The starting design is a 113-residue nanobody modelled against a virulence factor domain-containing protein from Alphaproteobacteria, with all three complementarity-determining regions (CDRs) and part of its framework resting on the target.

The target sequence, which may be a single domain of the protein, is: MQVTIIYWRDIPSQVVSGTGRKKSKIMLSDRFQEAIDMAAMRDKSHESSDYLEGWRKENLSEFDETAEDITASVASGLEAKFDDELLRSFVTNGGWETR

The starting nanobody is: QVQLVESGGGLVQPGRSLRLSCAASGYTSGPLSRAWYRQAPGKQRELVASIMYLGSLYYADSVKGRFTISRDNGKNTVYLQMNSLKPEDTAVYYCNVGPEDYWGQGTQVTVSS

Predicted structure:
């Protein structure tokens, strides 16, 4: 089972697993989506192809567990890792972790 | 893989209106934001309008006041209402979904007498 984290720059947005019609998806909470919006608007990336180029995927190792269990576990870990202060720092840095 | 299907284009006279639709088919990562782009022959693709996850709107100066972007998240569809069309609006129109950089064949809009 392939699990993918979808980011805008370095801000995570979604966790996706499976293929085709059996995909499982968890959108991270609104604060992540809001952070992406704010980061993109801060440097006007939303007004150009730079916004689209910010989207990327990170493929995790294959797992034997069900897609539902793995997707939820990965999403929960991301929710715990990124508290509001950390997200704010990413927003201030244009969506990047370090610069 | 996710597909985006643009529709609603056509040949119209100047001053008329068209409404474009962009439906996502297959399972998507979800609509974080959607954008309409257009490409005229011999020109680079340009951003026309966008709607972000929280509803922030952007319009290119050339279309402000004439075009309106909207979305129906229940149908996973984004619309572009194009009023007062001009010959310079002639282009192939494309939409995309936030986390995926998919470009379909687009929908042709031709504004000519």
């Amino acid at each position: 089972m392939q699990v993918t984290i979808i980011y805008w720059r370095d801000i995570p947005s979604q966790v996706v697993s499976g293929t085709g019609r059996k995909k499982s998806k968890i959108m991270l909470s609104d604060r992540f989506q809001e952070a992406i919006d704010m980061a993109a608007m801060r440097d006007k990336s939303h007004e150009s192809s730079d916004y689209l180029e910010g989207w990327r995927k990170e493929n995790l190792s294959e797992f034997d567990e069900t897609a539902e269990d793995i997707t939820a576990s990965v999403a929960s870990g991301l929710e715990a890792k990124f508290d509001d202060e950390l997200l704010r720092s990413f927003v201030t840095n244009g969506g990047w972790e370090t610069r | 893989q996710v597909q985006l299907v643009e529709s609603g284009g056509g040949l119209v006279q100047p001053g008329r209106s068209l409404r474009l639709s962009c439906a996502a088919s297959g399972y998507t990562s979800g609509p974080l934001s959607r954008a309409w782009y257009r490409q005229a022959p011999g020109k680079q693709r340009e951003l026309v309008a966008s709607i972000m996850y929280l509803g922030s709107l952007y319009y290119a100066d050339s279309v402000k006041g004439r075009f309106t972007i909207s979305r129906d998240n229940g149908k996973n569809t984004v619309y572009l209402q194009m009023n007062s069309l001009k010959p310079e609006d002639t282009a192939v129109y494309y939409c995309n979904v936030g986390p995926e950089d998919y470009w379909g064949q687009g929908t042709q809009v031709t504004v000519s007498s």

Residues are numbered sequentially along each chain, not by an antibody convention. In CDR2, binder Met52, Tyr53 and Leu54 lie along an acidic helical stretch bearing target Asp30, Glu34 and Asp37. CDR1 contacts include target Lys23, Lys25 and Tyr51, while CDR3 sets Pro99 against target Ile6 and Trp55. Framework Tyr37 and Trp103 both lean on target Leu52.

All structures and binding effects described here, however plausible, are computed rather than measured. Each trial mutates the running best, initially the starting design, and only improvements are carried forward.

In trial 1, the p.Tyr27Asp mutation is predicted to be neutral for binding. This CDR1 tyrosine rests against target Lys23, whereas the aspartate only grazes it. Despite the opposite charges, no salt bridge appears, and the running best keeps its tyrosine.

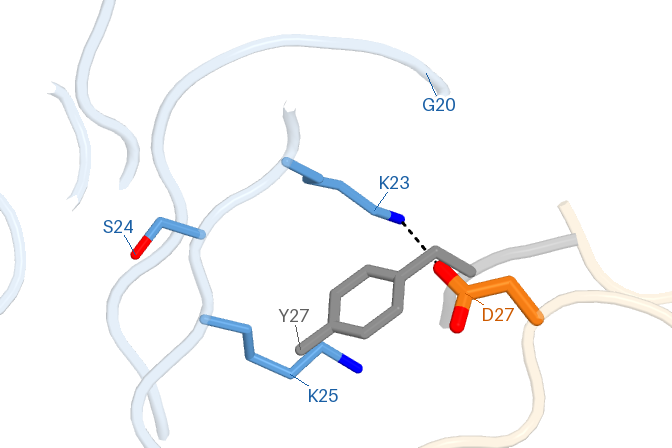
The p.Tyr27Asp site, with the old side chain in gray, the new one in orange, and target Gly20, Lys23, Ser24 and Lys25 in blue. The close-ups each come from a single predicted structure, whose polar contacts are dashed; the text goes by what most predictions agree on, which may be fewer bonds.

Trial 2 makes p.Tyr27His, and the modelled hold on the target is neither tighter nor looser. The binder shifts, and histidine finds no lasting contact to replace that with target Lys23. Taken with the aspartate result, this suggests that the tyrosine's packing contributes little.

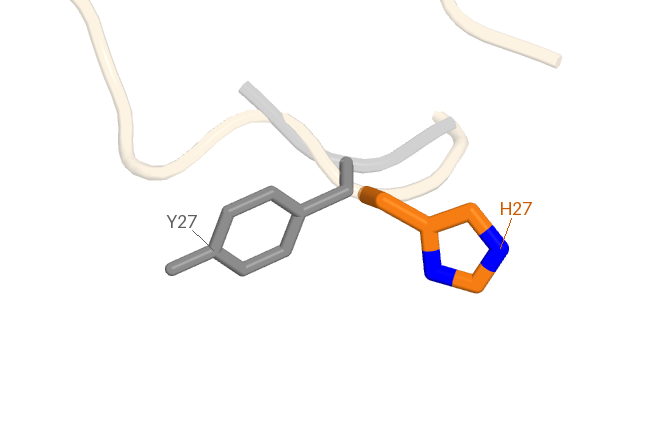
The p.Tyr27His site, with the old binder laid onto the new pose and no target residue near enough to draw.

For p.Thr28Asp with p.Tyr58Arg, in trial 3, the computed verdict is unfavorable. Binder Thr28 has a backbone hydrogen bond to target Lys25, and Tyr58 in CDR2 lies against target Glu47. Both new charges look complementary to those neighbors, yet the mutant cannot be placed reliably on the target. Neither mutation can be blamed individually, and both are dropped.

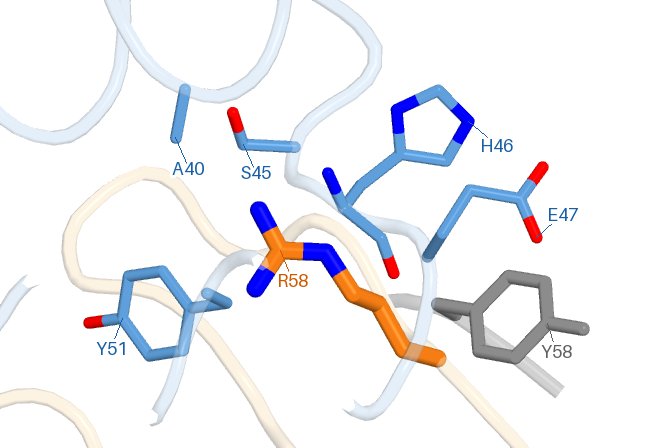
The p.Tyr58Arg site with target Ala40, Ser45, His46, Glu47 and Tyr51.

Trial 4 sets p.Ser33Ile with p.Leu54Tyr against the running best, and predicted binding is weaker. Binder Ser33 in CDR1 hydrogen-bonds to target Tyr51, while binder Leu54 fits against target Glu34 and Asp37. The mutant has no dependable binding geometry. Losing the serine hydroxyl or crowding the helix with a ring could be responsible, but the pair does not separate these possibilities.

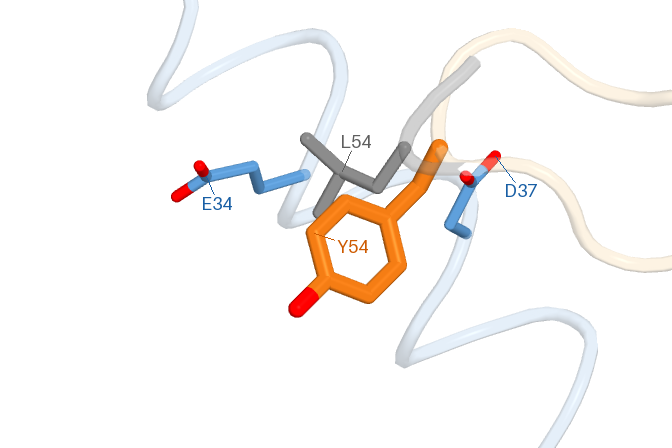
The p.Leu54Tyr site beside target Glu34 and Asp37.

In trial 5, p.Gly98Pro is predicted to help binding. The CDR3 glycine has no persistent contact, whereas proline packs against target Leu52 and Trp55. As the binder shifts, its Leu47 reaches target Leu52 and its Tyr58 reaches target Ser48, though its Ser33 loses packing with target Tyr51. Proline plausibly supplies nonpolar surface to a hydrophobic patch while restraining the loop. The mutation joins the running best.

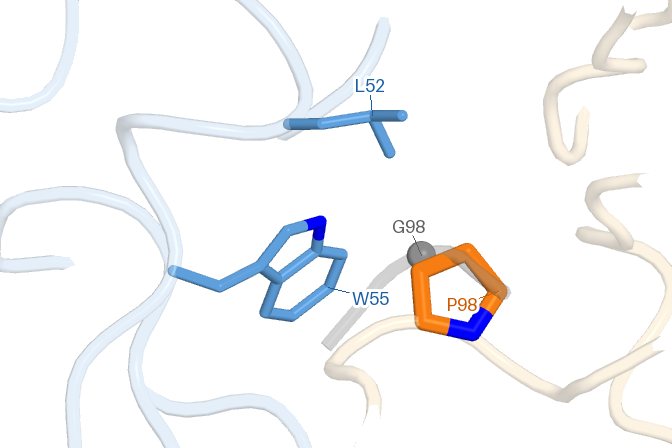
The p.Gly98Pro site with target Leu52 and Trp55.

Trial 6 introduces p.Tyr53Phe, leaving the expected hold about the same. Removing the hydroxyl costs a hydrogen bond to target Asp30, but the ring still covers target Asp30, Gln33 and Glu34, and the backbone hydrogen bond to target Asp37 survives. The hydroxyl therefore seems dispensable, although without a gain the tyrosine stays.

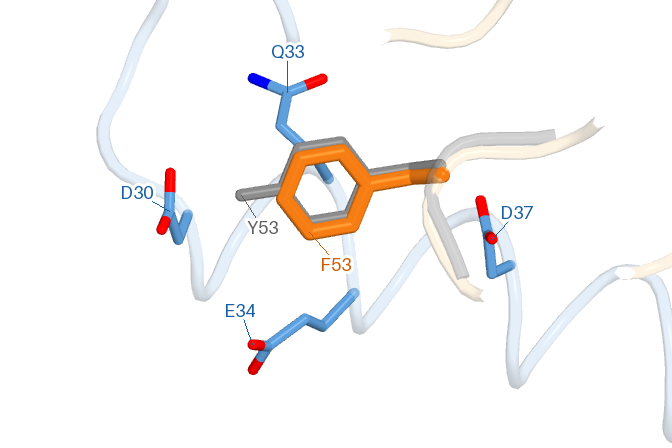
The p.Tyr53Phe site with target Asp30, Gln33, Glu34 and Asp37.

For p.Tyr53Arg with p.Val97Ile, in trial 7, the predicted verdict is strongly unfavorable. Binder Tyr53 lies closely along the acidic helix, while Val97 in CDR3 only brushes target Gln14. No convincing arrangement emerges for the mutant. The earlier contacts make loss of the ring the likelier cause, but this trial alone cannot establish that.

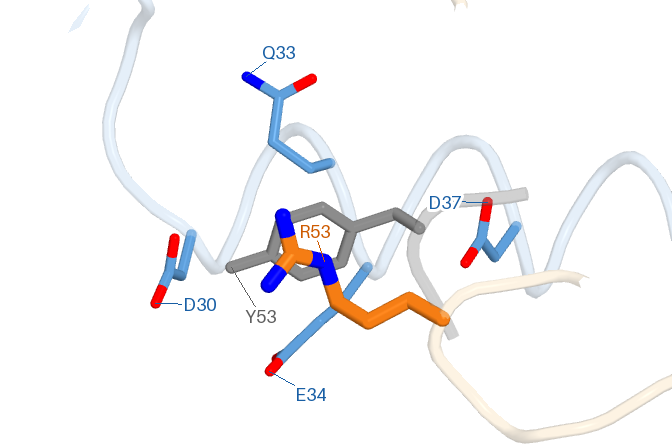
The p.Tyr53Arg site with target Asp30, Gln33, Glu34 and Asp37.

Compared with the running best, p.Pro98Trp in trial 8 gives weaker computed binding. Proline sits against target Leu52 and Trp55, and with tryptophan the binder's placement becomes uncertain. Since proline fares better than both glycine and tryptophan, the position appears to reward compact packing or a constrained backbone more than sheer hydrophobic area.

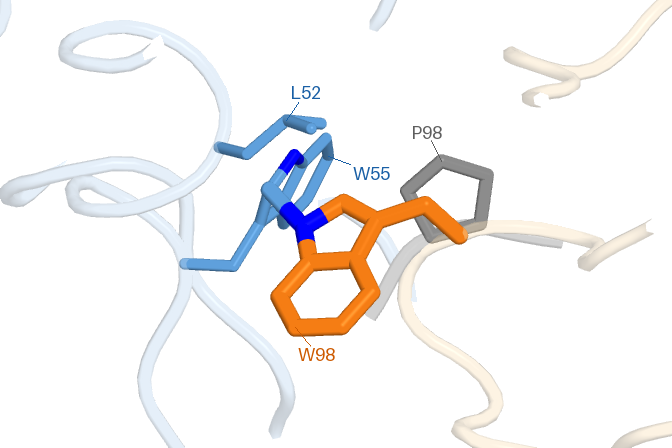
The p.Pro98Trp site beside target Leu52 and Trp55.

In trial 9, p.Tyr58Ile is modelled as neutral for binding. The tyrosine lies against target Glu47 and Ser48, whereas isoleucine meets target Tyr51 instead. One contact may compensate for the other, or neither may matter much. The aromatic ring seems unnecessary here, but the running best is unchanged.

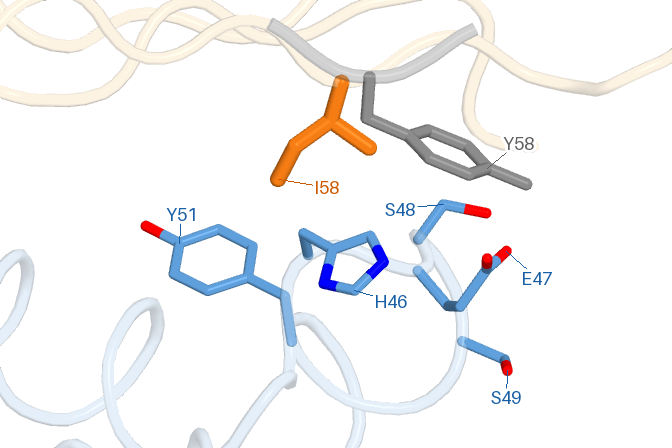
The p.Tyr58Ile site with target His46, Glu47, Ser48, Ser49 and Tyr51.

Trial 10 makes p.Met52Asn, and the predicted hold is far looser. Binder Met52 nestles among target Asp37, His46 and Tyr51, and the asparagine variant yields no trustworthy complex. A shorter, polar side chain probably cannot fill this space, and would give up its surrounding water with little in return. Methionine is retained.

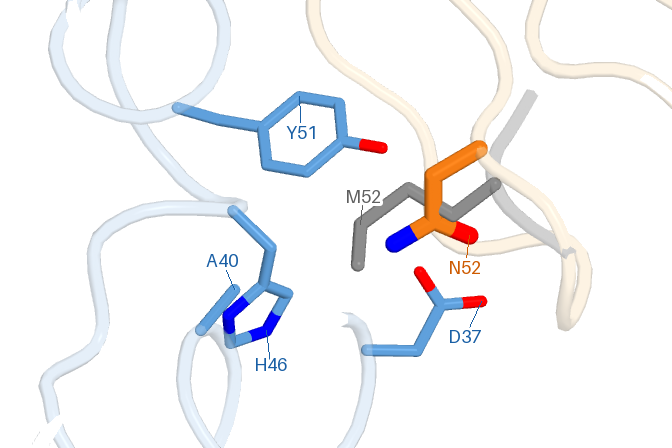
The p.Met52Asn site with target Asp37, Ala40, His46 and Tyr51.

For p.Tyr58Gly with p.Pro99Tyr, in trial 11, the computed verdict is unfavorable. Glycine gives up packing with target Glu47 and Ser48 and only skims that loop, while the new tyrosine meets target Ile6 and Trp55 as proline did. The binder shifts, its Leu47 moving from target Leu52 to Glu47 and Ser48, and its Ser50 hydrogen-bonding to the backbone of target His46. These mixed changes do not clearly explain the loss, and the pair is discarded.

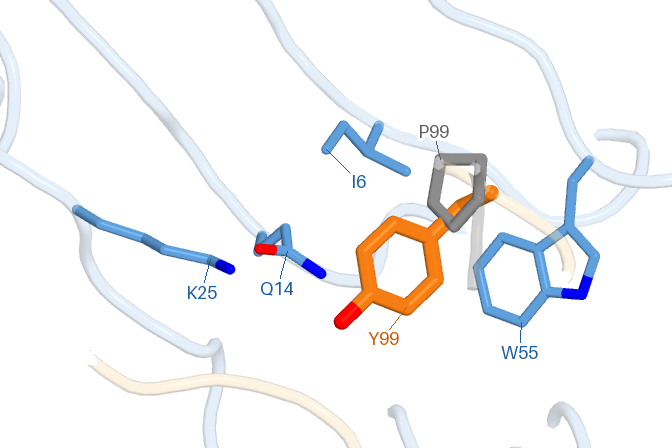
The p.Pro99Tyr site with target Ile6, Gln14, Lys25 and Trp55.

Trial 12 combines p.Ser33Arg with p.Pro99Ala, and the binder is predicted to outperform the running best. Serine by now scarcely reaches target Tyr51. Arginine forms a salt bridge with target Asp37, hydrogen-bonds to target Tyr51 and to the side chain and backbone of target Gln33, and lies against target Trp55. Alanine keeps proline's contact with Trp55 but loses target Ile6. Arginine's reach and charge offer the likelier explanation, although its effect is not isolated. Both mutations are carried forward.

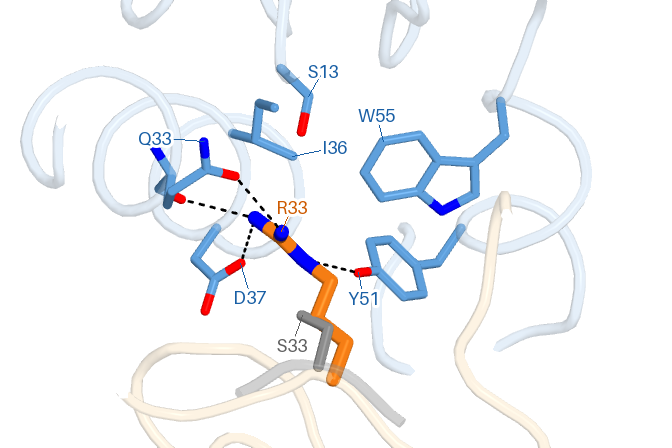
The p.Ser33Arg site with target Ser13, Gln33, Ile36, Asp37, Tyr51 and Trp55.

Against this running best, p.Met52Lys in trial 13 gives weaker predicted binding. Lysine retains methionine's contact with target Tyr51 but not those with Asp37 and His46. Binder Arg33 also loses its salt bridge and its hydrogen bonds to target Tyr51 and the Gln33 backbone. Another positive charge here may thus disturb the arginine as well as fitting poorly itself.

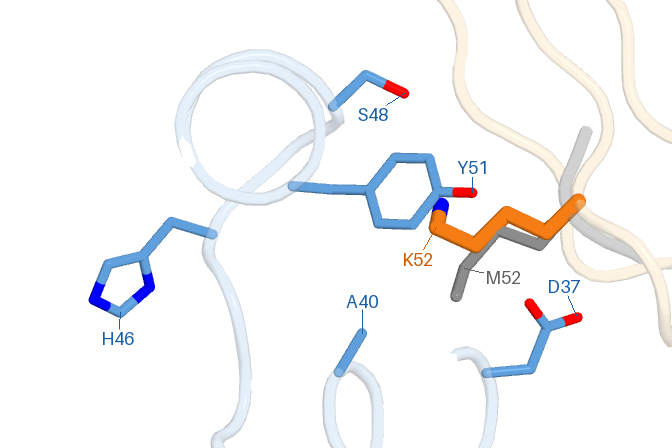
The p.Met52Lys site with target Asp37, Ala40, His46, Ser48 and Tyr51.

Trial 14 repeats p.Tyr53Phe, now alongside binder Arg33, and the modelled binder performs like the running best. The hydrogen bond to target Asp30 again disappears, while the ring rests on target Asp30, Gln33 and Glu34 and the backbone bond to Asp37 persists. Tyrosine stays, though its hydroxyl looks optional in both backgrounds.

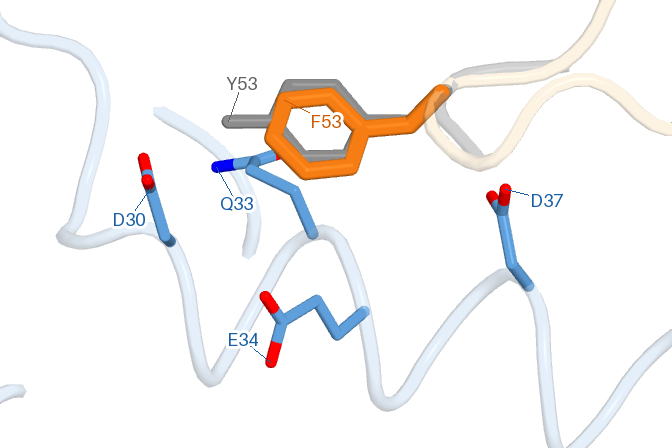
The p.Tyr53Phe site among target Asp30, Gln33, Glu34 and Asp37.

In trial 15, p.Leu54Phe with p.Gly55Arg is predicted to hurt binding severely. Binder Leu54 sits on target Glu34 and Asp37, with a backbone hydrogen bond to the latter, which binder Gly55 only just touches. The mutant settles into no credible position. Added bulk may crowd the helix, or losing glycine may distort CDR2, but the individual effects are unknown.

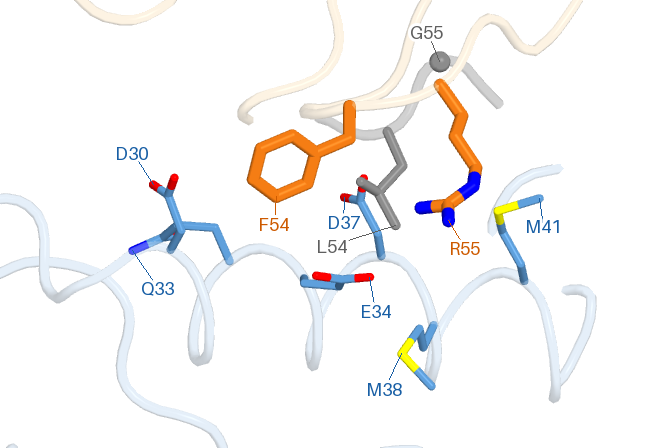
The p.Leu54Phe and p.Gly55Arg sites with target Asp30, Gln33, Glu34, Asp37, Met38 and Met41.

Trial 16 makes p.Tyr53Arg alone, and the computed hold is far looser. Tyrosine engages target Asp30, Gln33 and Asp37, whereas the arginine variant cannot be positioned with any certainty. This mutation is therefore enough for a large loss without the change at binder Val97. Given the tolerance for phenylalanine, this surface appears to prefer an aromatic ring to a complementary charge.

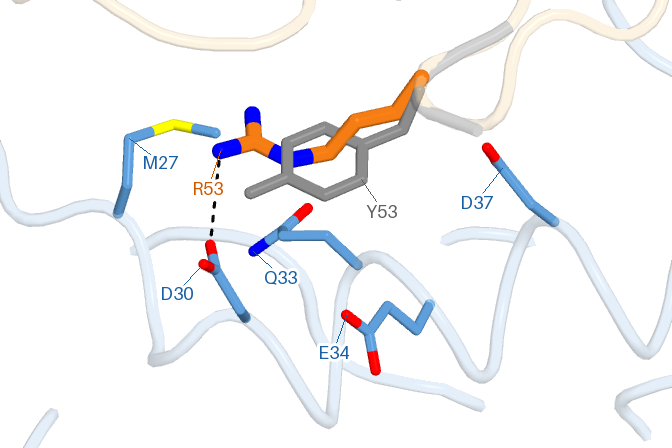
The p.Tyr53Arg site with target Met27, Asp30, Gln33, Glu34 and Asp37.

For p.Ser29Glu, in trial 17, the predicted verdict is favorable. Neither serine nor glutamate at this CDR1 position maintains contact with the target, and binder Arg33 loses its hydrogen bond to the backbone of target Gln33. The contacts do not explain the gain. Glutamate enters the running best.

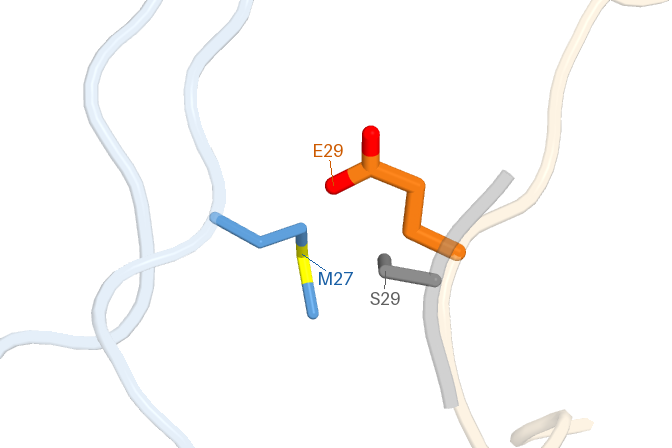
The p.Ser29Glu site with target Met27.

Trial 18 sets p.Met52Leu with p.Tyr58Gly against the running best, and modelled binding is stronger. Leucine preserves methionine's packing with target Asp37, His46 and Tyr51 and adds Met41. Glycine again largely withdraws from target Glu47 and Ser48, and binder Leu47 takes up these contacts, leaving target Ser49 and Leu52. Binder Arg33 regains its bond to the target Gln33 backbone, while binder Leu54 loses packing with target Asp37. Better filling by leucine and room freed by glycine could both contribute, so neither earns sole credit. Both are kept.

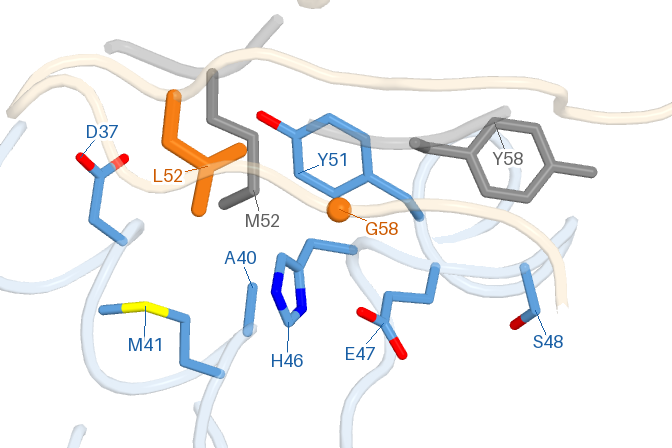
The p.Met52Leu and p.Tyr58Gly sites with target Asp37, Ala40, Met41, His46, Glu47, Ser48 and Tyr51.

The best design overall carries p.Ser29Glu, p.Ser33Arg, p.Met52Leu, p.Tyr58Gly, p.Gly98Pro and p.Pro99Ala. It is predicted to bind far better than the starting design, and its interface is modelled with confidence.

Its sequence is: QVQLVESGGGLVQPGRSLRLSCAASGYTEGPLRRAWYRQAPGKQRELVASILYLGSLGYADSVKGRFTISRDNGKNTVYLQMNSLKPEDTAVYYCNVPAEDYWGQGTQVTVSS

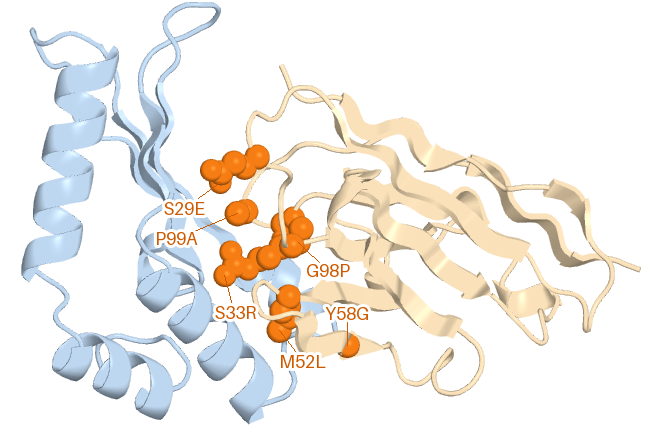
The whole final complex, with the target in pale blue, the binder in pale orange, and side chains that differ from the start as orange spheres.

Against this target, the predictions favor a binder that packs closely along the acidic helix and covers the neighboring patch of target Tyr51, Leu52 and Trp55. On the binder, this means a nonpolar leucine or methionine at 52, an aromatic ring at 53 and a compact proline at 98, supported by framework Tyr37 and Trp103. Arginine at 33, favored together with alanine at 99, spans target Asp37 and Trp55. Binder Tyr53 and Leu54 keep their backbone hydrogen bonds to target Asp37. The target's His46–Ser48 loop is held by packing from binder Leu47, hydrogen bonds from Ser50, Leu57 and Tyr59, and a salt bridge from Lys64. Glycine at 58 is favored in company with leucine at 52, glutamate at 29 helps for no evident reason, and position 27 tolerates the changes tried.

The predictions disfavor asparagine or lysine at binder position 52, arginine at 53 and tryptophan at 98. Aromatic residues at 54 are also suspect, although they appear only in paired mutations. Above all, the target's acidity is no reason to add positive charge freely: such charge appears to be favored where it can reach a partner without displacing nonpolar or aromatic packing.